# Side-chain swaps in a minibinder against ALG13

The starting design was a 63-residue minibinder with three helices and a long loop after the first. It was modelled against the UDP-N-acetylglucosamine transferase subunit ALG13 from Panheteroptera.

Target sequence: MLLTTRKMENIFVTVGTTKFDTLIQSILDTRTLKVLKGFGCKKLKLQIGHGVFTPEDSMMEGVQISFYRFKDSIQQDLAEADLVISHAGAGSCLETLELEKPLLAVINEDLMNNHQFEVAKKLSDSKYLHYTTCGKLLETIQYIDFSSLRTYPKRDPKRFVKAIDCIMGFPT

Starting binder: MTRRERKKLIARDYIIRNASGLVDIEIKHPVEISPETRAELLEAIDNDDFDEAQDIVVAVPLR

Here is the predicted structure of the unmutated complex.
């Protein structure tokens, strides 16, 4: 996807079912909000999952902030977004890429085996997304270029399902 | 059917449904999984941690 305008008016932040308070708090930092405002952000929607930190619906730095914990699906919020900032869960990242949305994946460094980092790095090396950590979020968004990202290729369901079944030990 | 076998089927359905957009740029064949990674996967499944199982399953073909 090529983003040639500064019309990232709707930004959606999602942590899936995880607890990722540090990401939510990092997003709401005044300096971060000013950078998002500079992208043209008008609405920032936070899906906070099982997080303990609970933001407020408010106007901050000219950006309308709203939040929720869970819906039956995040698909509508992804579809309405001009930019998605997501925890690096494989499902969230791939769902976002399938909708051809610009994606910044944020690695949760508290995770032990870092399979999420492995996936995010591979997809970033192929230019499908950008990734960062909470500590580098502000630095990253100040210089990030989403217009250089490639459209994620259409899936081949038969090859993917066959690979999953092989990995999980089902007959293929 | 054992309890683990049932959980593996549930995890498979979860992964396929929630990673429906997965597109492999190229899946290397044969798809190989180390015994260590398979043990991690089975432990995640035993614990009903299907998000972790999904992260593991998606990572393997990208290696």
């Amino acid at each position: 996807m090529l983003l040639t305008t500064r019309k990232m008016e709707n930004i959606f932040v999602t942590v899936g079912t995880t607890k990722f308070d540090t990401l939510i708090q990092s997003i709401l930092d005044t300096r971060t909000l000013k950078v998002l405002k500079g992208f043209g952000c008008k609405k920032l929607k936070l899906q906070i999952g099982h997080g303990v930190f609970t933001p407020e619906d408010s106007m901050m730095e000219g950006v309308q902030i709203s939040f929720y914990r869970f819906k039956d699906s995040i698909q509508q919020d992804l579809a309405e977004a001009d930019l998605v900032i997501s925890h690096a869960g494989a499902g969230s990242c791939l769902e976002t890429l399938e909708l051809e949305k610009p994606l910044l994946a944020v690695i949760n460094e508290d995770l032990m085996n870092n399979h999420q980092f492995e996936v995010a790095k591979k997809l970033s090396d192929s230019k499908y997304l950008h990734y960062t950590t909470c500590g580098k979020l502000l630095e990253t968004i100040q210089y990030i270029d989403f217009s250089s990202l490639r459209t994620y290729p259409k899936r081949d369901p038969k090859r993917f399902v066959k690979a999953i079944d092989c990995i999980m030990g089902f007959p293929t | 059917m054992t309890r683990r076998e049932r959980k593996k089927l549930i995890a498979r359905d979860y992964i396929i449904r929630n990673a429906s957009g997965l597109v492999d740029i190229e899946i290397k064949h044969p798809v190989e999984i180390s015994p260590e990674t398979r043990a991690e996967l089975l432990e995640a499944i035993d614990n009903d941690d299907f998000d972790e199982a999904q992260d593991i399953v998606v990572a393997v073909p990208l290696r």

The binder's first helix lay along a largely hydrophobic target stretch from Val161 to Phe170, and its long loop reached target Leu94, Tyr128 and the segment from Tyr152 to Arg155. Its third helix ran from polar contacts near target His115 to nonpolar ones at target Val119 and Ile167, while the second helix added hydrogen bonds.

All structures and binding changes here were computed by a predictive model, and none was measured. Each candidate was built on the incumbent, the best design so far, and compared with it.

## Candidate 1: E40H/I56T

With E40H/I56T, the binder's predicted engagement with the target was severely impaired. Binder Glu40 had hydrogen-bonded to target Asn113 and His115, and binder Ile56 had rested against that same histidine. The candidate could not be placed reliably, so its contacts were unknown and neither swap could be singled out. Both were dropped.

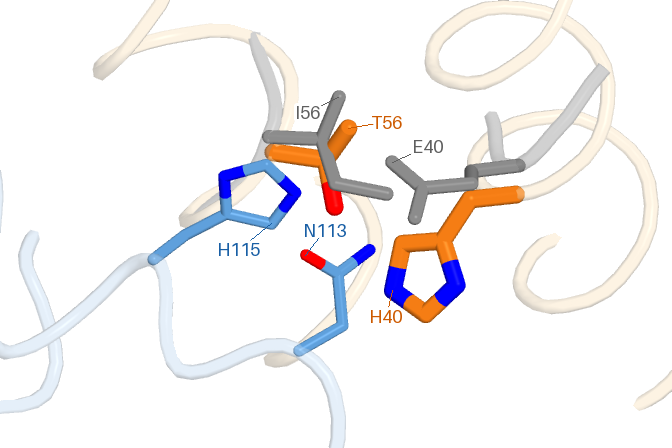
E40H/I56T near target Asn113 and His115, with old side chains in gray, new ones in orange and target residues in blue. In every panel, a dashed line is a polar contact in that particular model; the description keeps to bonds found in a majority of the models.

## Candidate 2: A19I

Against the incumbent, A19I won on predicted binding. In the binder's loop, alanine had only grazed target Leu94 and Phe160, whereas isoleucine settled against both. The larger branched side chain probably filled spare room on this hydrophobic patch. Although binder Gln54 lost its hydrogen bond to the target Gly91 backbone, the swap was carried forward.

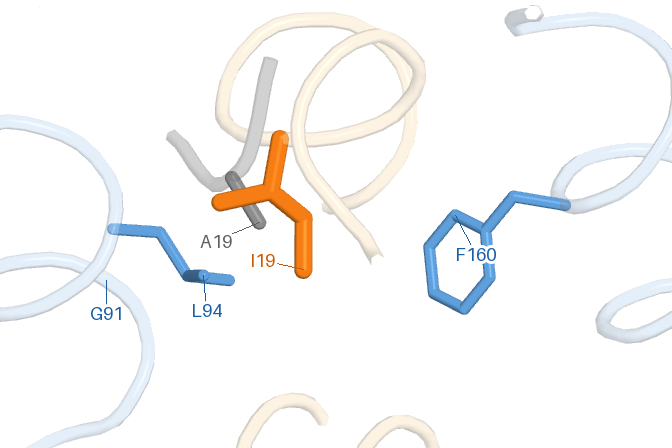
A19I beside target Gly91, Leu94 and Phe160.

## Candidate 3: D24E

D24E lowered the binder's modelled affinity and was discarded. Binder Asp24, in the loop, had leaned on target Tyr152 and formed a salt bridge with target Arg155. Glutamate kept only the backbone hydrogen bond to that tyrosine, suggesting that the longer acid fitted this loop arrangement poorly.

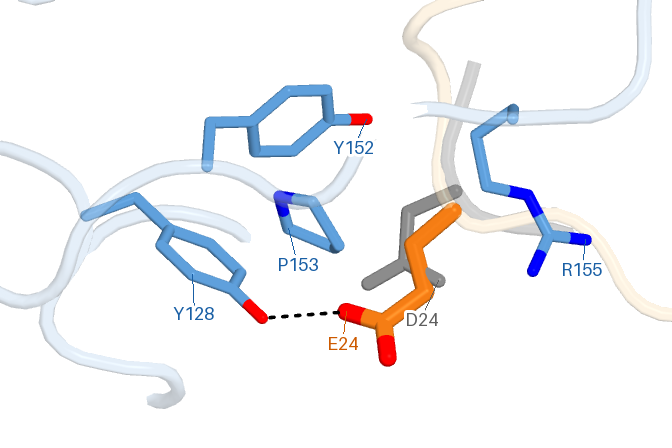
D24E with target Tyr128, Tyr152, Pro153 and Arg155.

## Candidate 4: V23P/P61M

The V23P/P61M candidate gained a great deal of predicted affinity and became the incumbent. Binder Val23 had been touching target Phe160, while proline lay along target Tyr152, Pro153 and Arg155. In the third helix, binder Pro61 had reached only target Ile167; methionine added target Phe160, Ala163 and Ile164.

Proline may have steadied the loop, and methionine may have suited the helix while covering more nonpolar surface. The swaps came together, so the credit could not be divided.

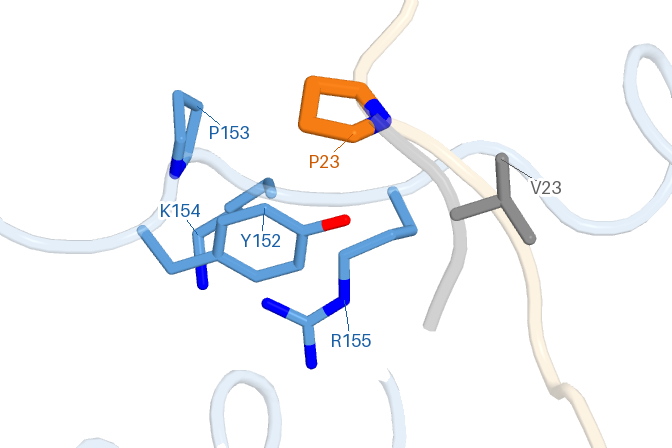
V23P near target Tyr152, Pro153, Lys154 and Arg155, with the old binder laid onto the new pose.

## Candidate 5: I15Y

Within the binder's first helix, I15Y sharply decreased computed affinity. Isoleucine had nestled against target Phe160 and Ile164, but tyrosine met target Met168 instead, and binder Ile19 lost touch with target Gly91. The ring was probably too bulky for the original site, and isoleucine stayed.

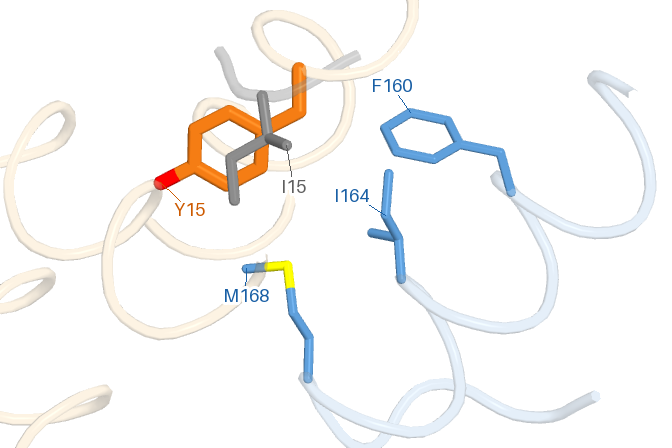
I15Y among target Phe160, Ile164 and Met168.

## Candidate 6: E26L

As a result of E26L, predicted affinity rose. Binder Glu26, in the loop, had hydrogen-bonded to target Ser126 and Tyr128. Leucine gave up those bonds but lay against both target Tyr128 and Tyr152, whose rings plausibly preferred a nonpolar neighbour. Binder Leu22 also gained a main-chain hydrogen bond with target Asp156, while binder Ser20 lost its bonds to target Glu98. The swap joined the incumbent.

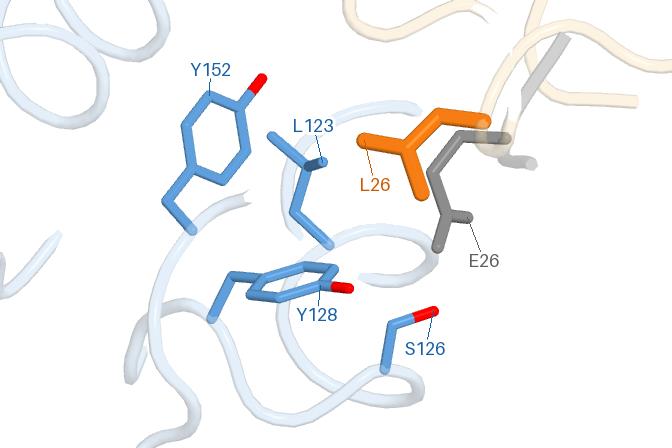
E26L beside target Leu123, Ser126, Tyr128 and Tyr152.

## Candidate 7: I19M

When the binder took on I19M, its modelled engagement was impaired. Methionine still reached target Leu94 and Phe160 but lacked isoleucine's contact with target Gly91, and binder Ile15 came away from target Phe160. Shape seemed to matter here as well as hydrophobicity, and the branched isoleucine was retained.

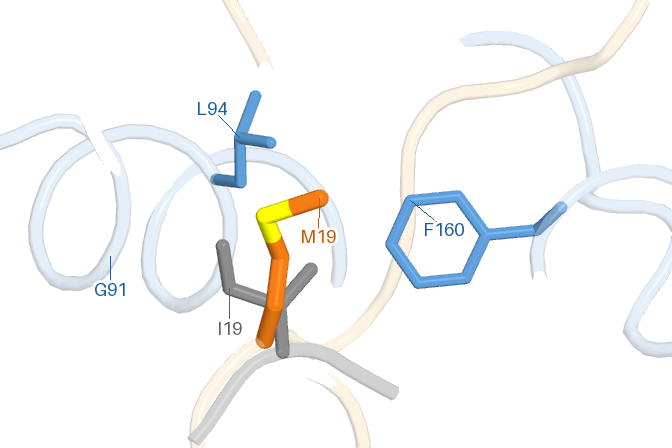
I19M with target Gly91, Leu94 and Phe160.

## Candidate 8: D24A

D24A roughly tied with the incumbent on predicted binding and was not kept. By now binder Asp24 sat against target Asp156 and Arg159, close to the former's like charge. Alanine touched both without that repulsion. Any relief may have been offset as binder Ile27 and Val31 lost contact with target Ala163 and Cys166, respectively.

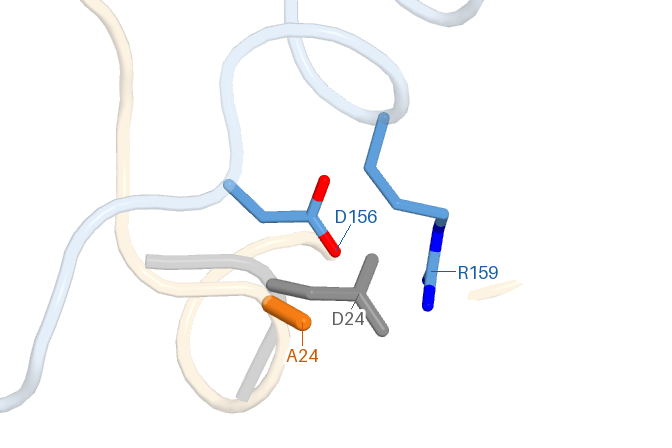
D24A next to target Asp156 and Arg159.

## Candidate 9: D24R

D24R left computed affinity about unchanged, and the incumbent stood. Arginine touched the same target residues as aspartate, trading a like-charge approach to target Asp156 for one to target Arg159. With neighbours of both signs, this loop position appeared to have little charge preference.

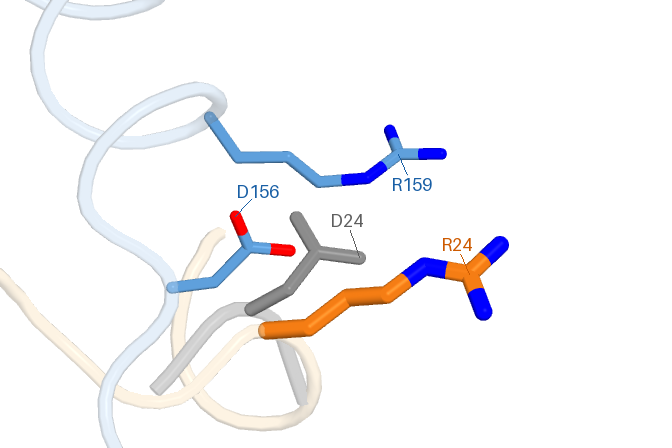
D24R next to target Asp156 and Arg159.

## Candidate 10: R38Y

The R38Y candidate kept roughly the incumbent's predicted affinity. In the second helix, binder Arg38 had hydrogen-bonded to the backbone of target Ile167. Tyrosine bonded to the backbone of target Met168 and rested on that residue, apparently an even exchange. It was not carried forward.

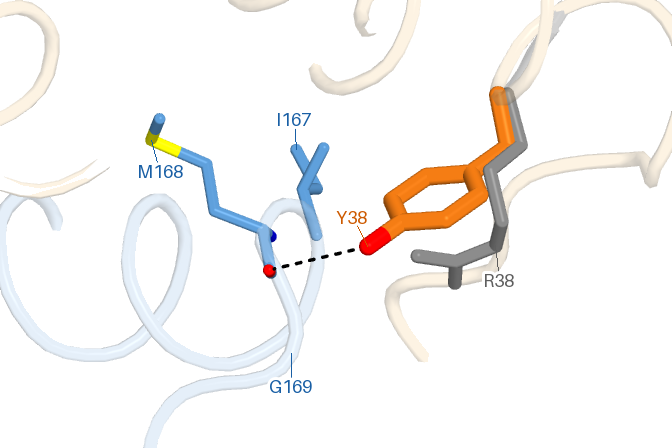
R38Y by target Ile167, Met168 and Gly169.

## Candidate 11: P23R

Within the binder's loop, P23R greatly decreased modelled affinity and was rejected. Arginine kept proline's contacts from target Tyr152 to Arg155 and added a salt bridge to target Glu98, but brought its charge near target Arg155. Binder Ile15 lost target Phe160, binder Ile19 lost target Gly91, and binder Ser20 lost its hydrogen bond to target Arg155. Proline may have been holding these neighbours in place.

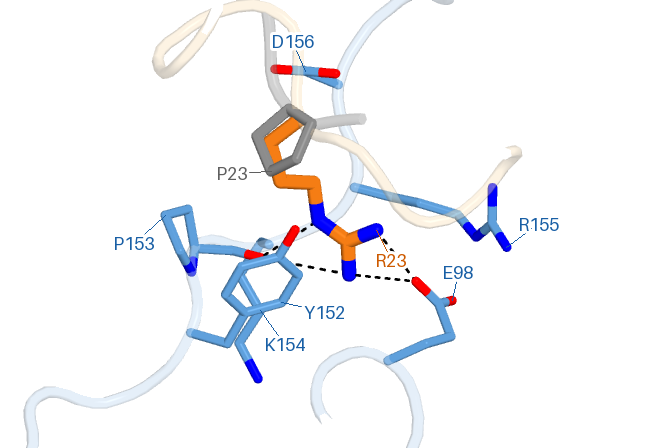
P23R with target Glu98 and the stretch from Tyr152 to Asp156.

## Candidate 12: A59T

With A59T, predicted affinity was neither clearly gained nor lost. Threonine preserved alanine's contact from the third helix to target Glu118 and added a hydrogen bond to the target His115 backbone. Binder Leu62 meanwhile slipped off target Leu123, perhaps cancelling the benefit. Alanine stayed.

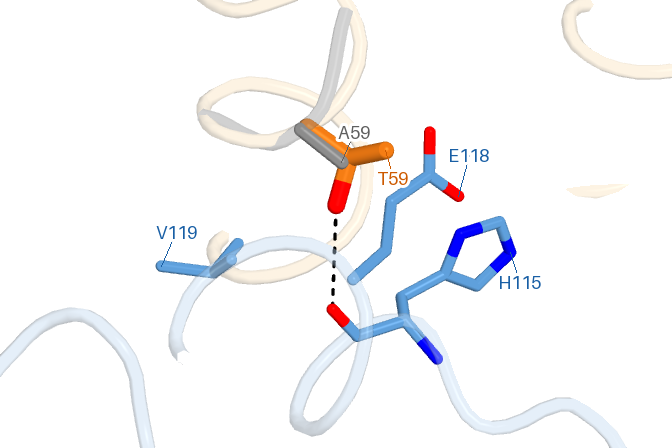
A59T near target His115, Glu118 and Val119.

## Candidate 13: L26E/V31K

Once the binder took on L26E/V31K, its expected engagement was badly impaired, and both swaps were dropped. Glutamate only brushed target Ser126 and Tyr128, where leucine had covered target Tyr128 and Tyr152. Further along the loop, lysine found no lasting partner, where valine had met target Cys166 and Ile167. Undoing the earlier gain from leucine probably contributed, but the lysine's share was not isolated.

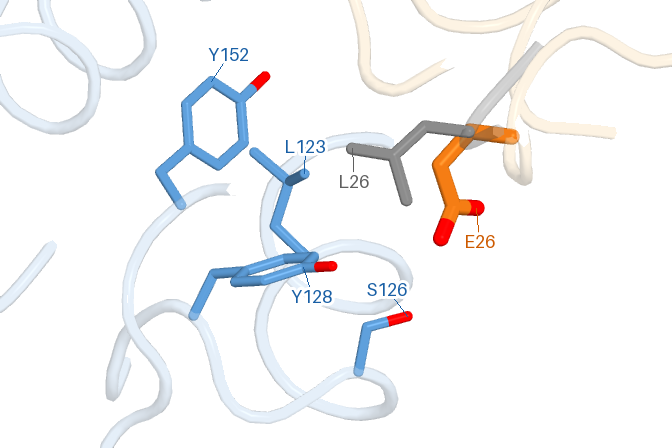
L26E beside target Leu123, Ser126, Tyr128 and Tyr152.

## Candidate 14: I19A/P23V

Against the incumbent, I19A/P23V lost heavily on predicted binding and was set aside. Alanine left target Gly91 and scarcely reached target Leu94 and Phe160. Valine gained a backbone hydrogen bond to target Tyr152 but lacked proline's contact with target Lys154, and binder Leu22 lost its main-chain bond to target Asp156. Binder Met61 was still present, so it evidently could not sustain the gains without this loop pair.

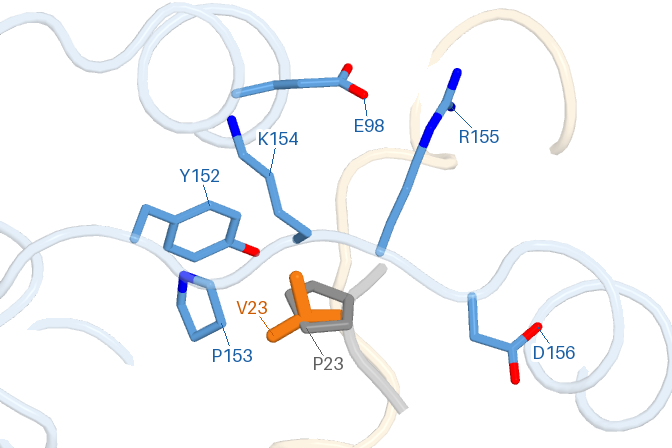
P23V with target Glu98 and the stretch from Tyr152 to Asp156.

## Candidate 15: P23K

P23K lowered computed affinity steeply, so proline remained. Lysine formed a salt bridge with target Glu98 but lost contact with target Arg155. As with arginine, binder Ile15, Ile19 and Ser20 all gave up contacts. The repeated pattern suggested that a new ion pair could not make up for the loop shape that proline supported.

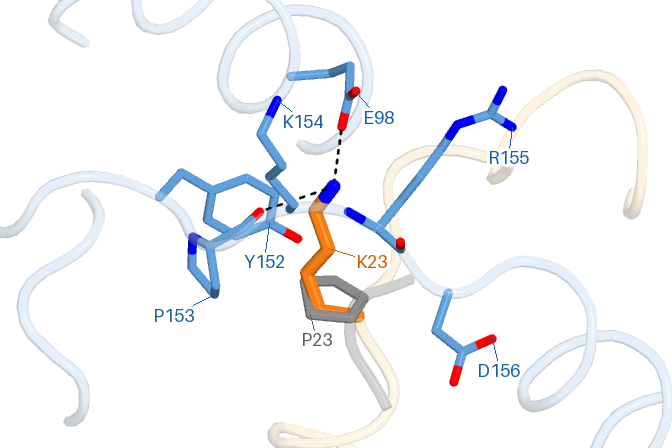
P23K with target Glu98 and the stretch from Tyr152 to Asp156.

## Candidate 16: V57A/L62F

The V57A/L62F candidate held about the same predicted affinity as the incumbent and was not adopted. In the third helix, alanine only skimmed target Ile164 and Ile167, where valine had sat against the latter. Phenylalanine kept leucine's contacts with target Val119, Lys122 and Leu123. Both swaps may have been neutral, or their effects may have cancelled.

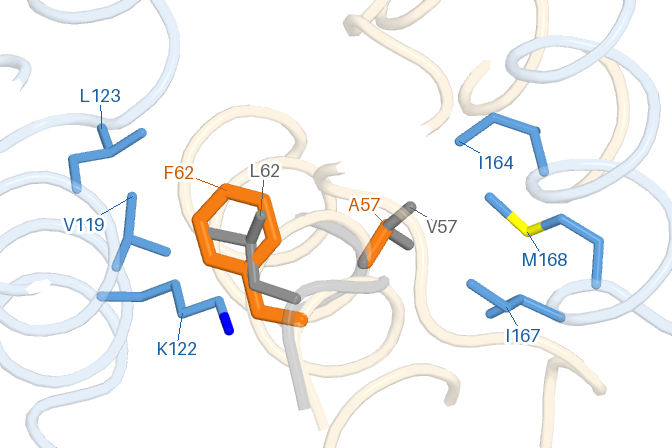
V57A/L62F with target Val119, Lys122, Leu123, Ile164, Ile167 and Met168.

## Candidate 17: L62Y

At the end of the binder's third helix, L62Y greatly decreased modelled affinity and was discarded. Tyrosine met target Val119, Lys122 and Leu123 just as leucine had, so the local contacts did not explain the drop. Its hydroxyl may have been costly to bury, though binder Ser20, Ile27 and Val31 also lost contacts.

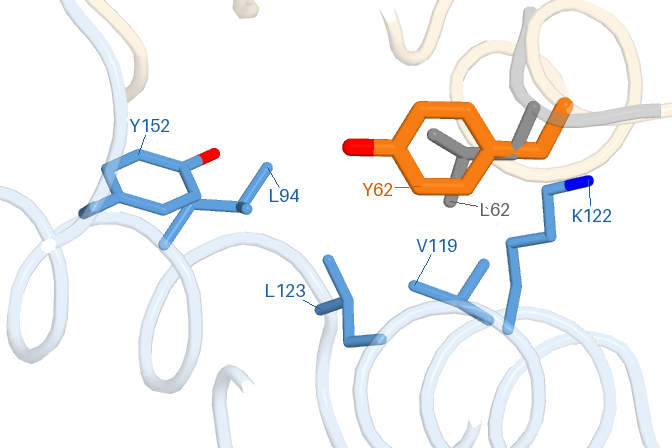
L62Y among target Leu94, Val119, Lys122, Leu123 and Tyr152.

## Candidate 18: I15V

As a result of I15V, predicted affinity hardly moved. Valine maintained isoleucine's contacts with target Phe160 and Ile164. Set beside the tyrosine result, this suggested that the first helix needed a compact aliphatic side chain here and could spare a carbon. The incumbent was unchanged.

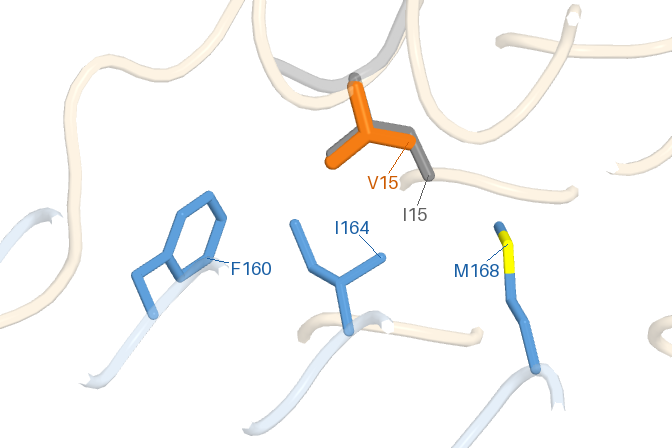
I15V among target Phe160, Ile164 and Met168.

## Candidate 19: R12K/E52K

With R12K/E52K, the binder's expected engagement was essentially preserved. In the first helix, binder Lys12 kept arginine's salt bridge to target Asp165 and contact with target Phe170, and also reached target Ile164. In the third, binder Lys52 lost glutamate's hydrogen bond to target Asn113, but binder Glu40 picked up that partner, possibly compensating. Neither swap was kept.

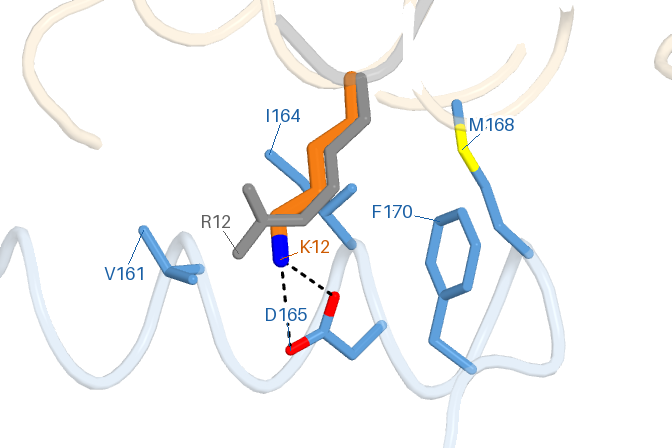
R12K near target Val161, Ile164, Asp165, Met168 and Phe170.

## The final design: A19I/V23P/E26L/P61M

The best design overall was candidate 6, carrying A19I/V23P/E26L/P61M. Its predicted binding was far better than the starting design's, and its interface was modelled with confidence.

Final binder: MTRRERKKLIARDYIIRNISGLPDILIKHPVEISPETRAELLEAIDNDDFDEAQDIVVAVMLR

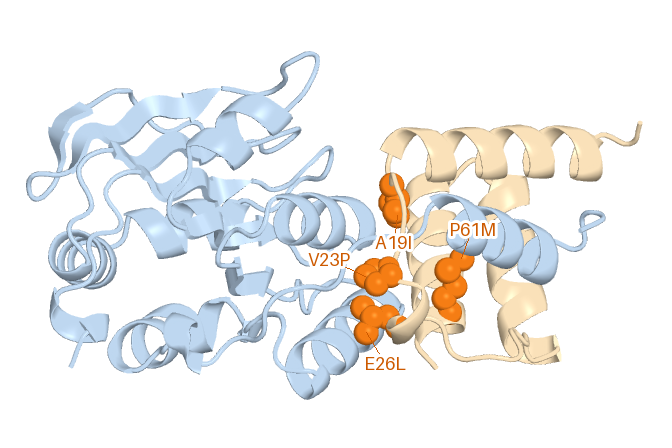
The whole final complex, with the target in pale blue, the binder in pale orange and side chains that differ from the start as orange spheres.

## What this target wanted from a binder

The predictions favored well-fitted nonpolar side chains over target Leu94, Phe160, Ile164 and Ile167. On the binder, that meant isoleucine or valine at position 15 and isoleucine at 19. Binder Met61 covered the same surface, although its gain was seen only together with Pro23. In the binder's loop, the predictions favored proline at 23 along target Tyr152 to Arg155, and leucine at 26 against target Tyr128 and Tyr152.

Polar contacts bordered this core, including a salt bridge from a basic residue at binder position 12 to target Asp165. Binder Glu40 and Ile56, by target His115, looked worth preserving, though they were only changed as a pair. Binder positions 38 and 59 tolerated the swaps tried, and position 24 accepted alanine or arginine in the final loop, despite glutamate's earlier setback.

The predictions argued against tyrosine at binder positions 15 and 62, alanine or methionine at 19, glutamate at 26, and long basic side chains at 23. An added salt bridge or hydrogen bond brought no predicted gain when it came at the expense of the hydrophobic fit.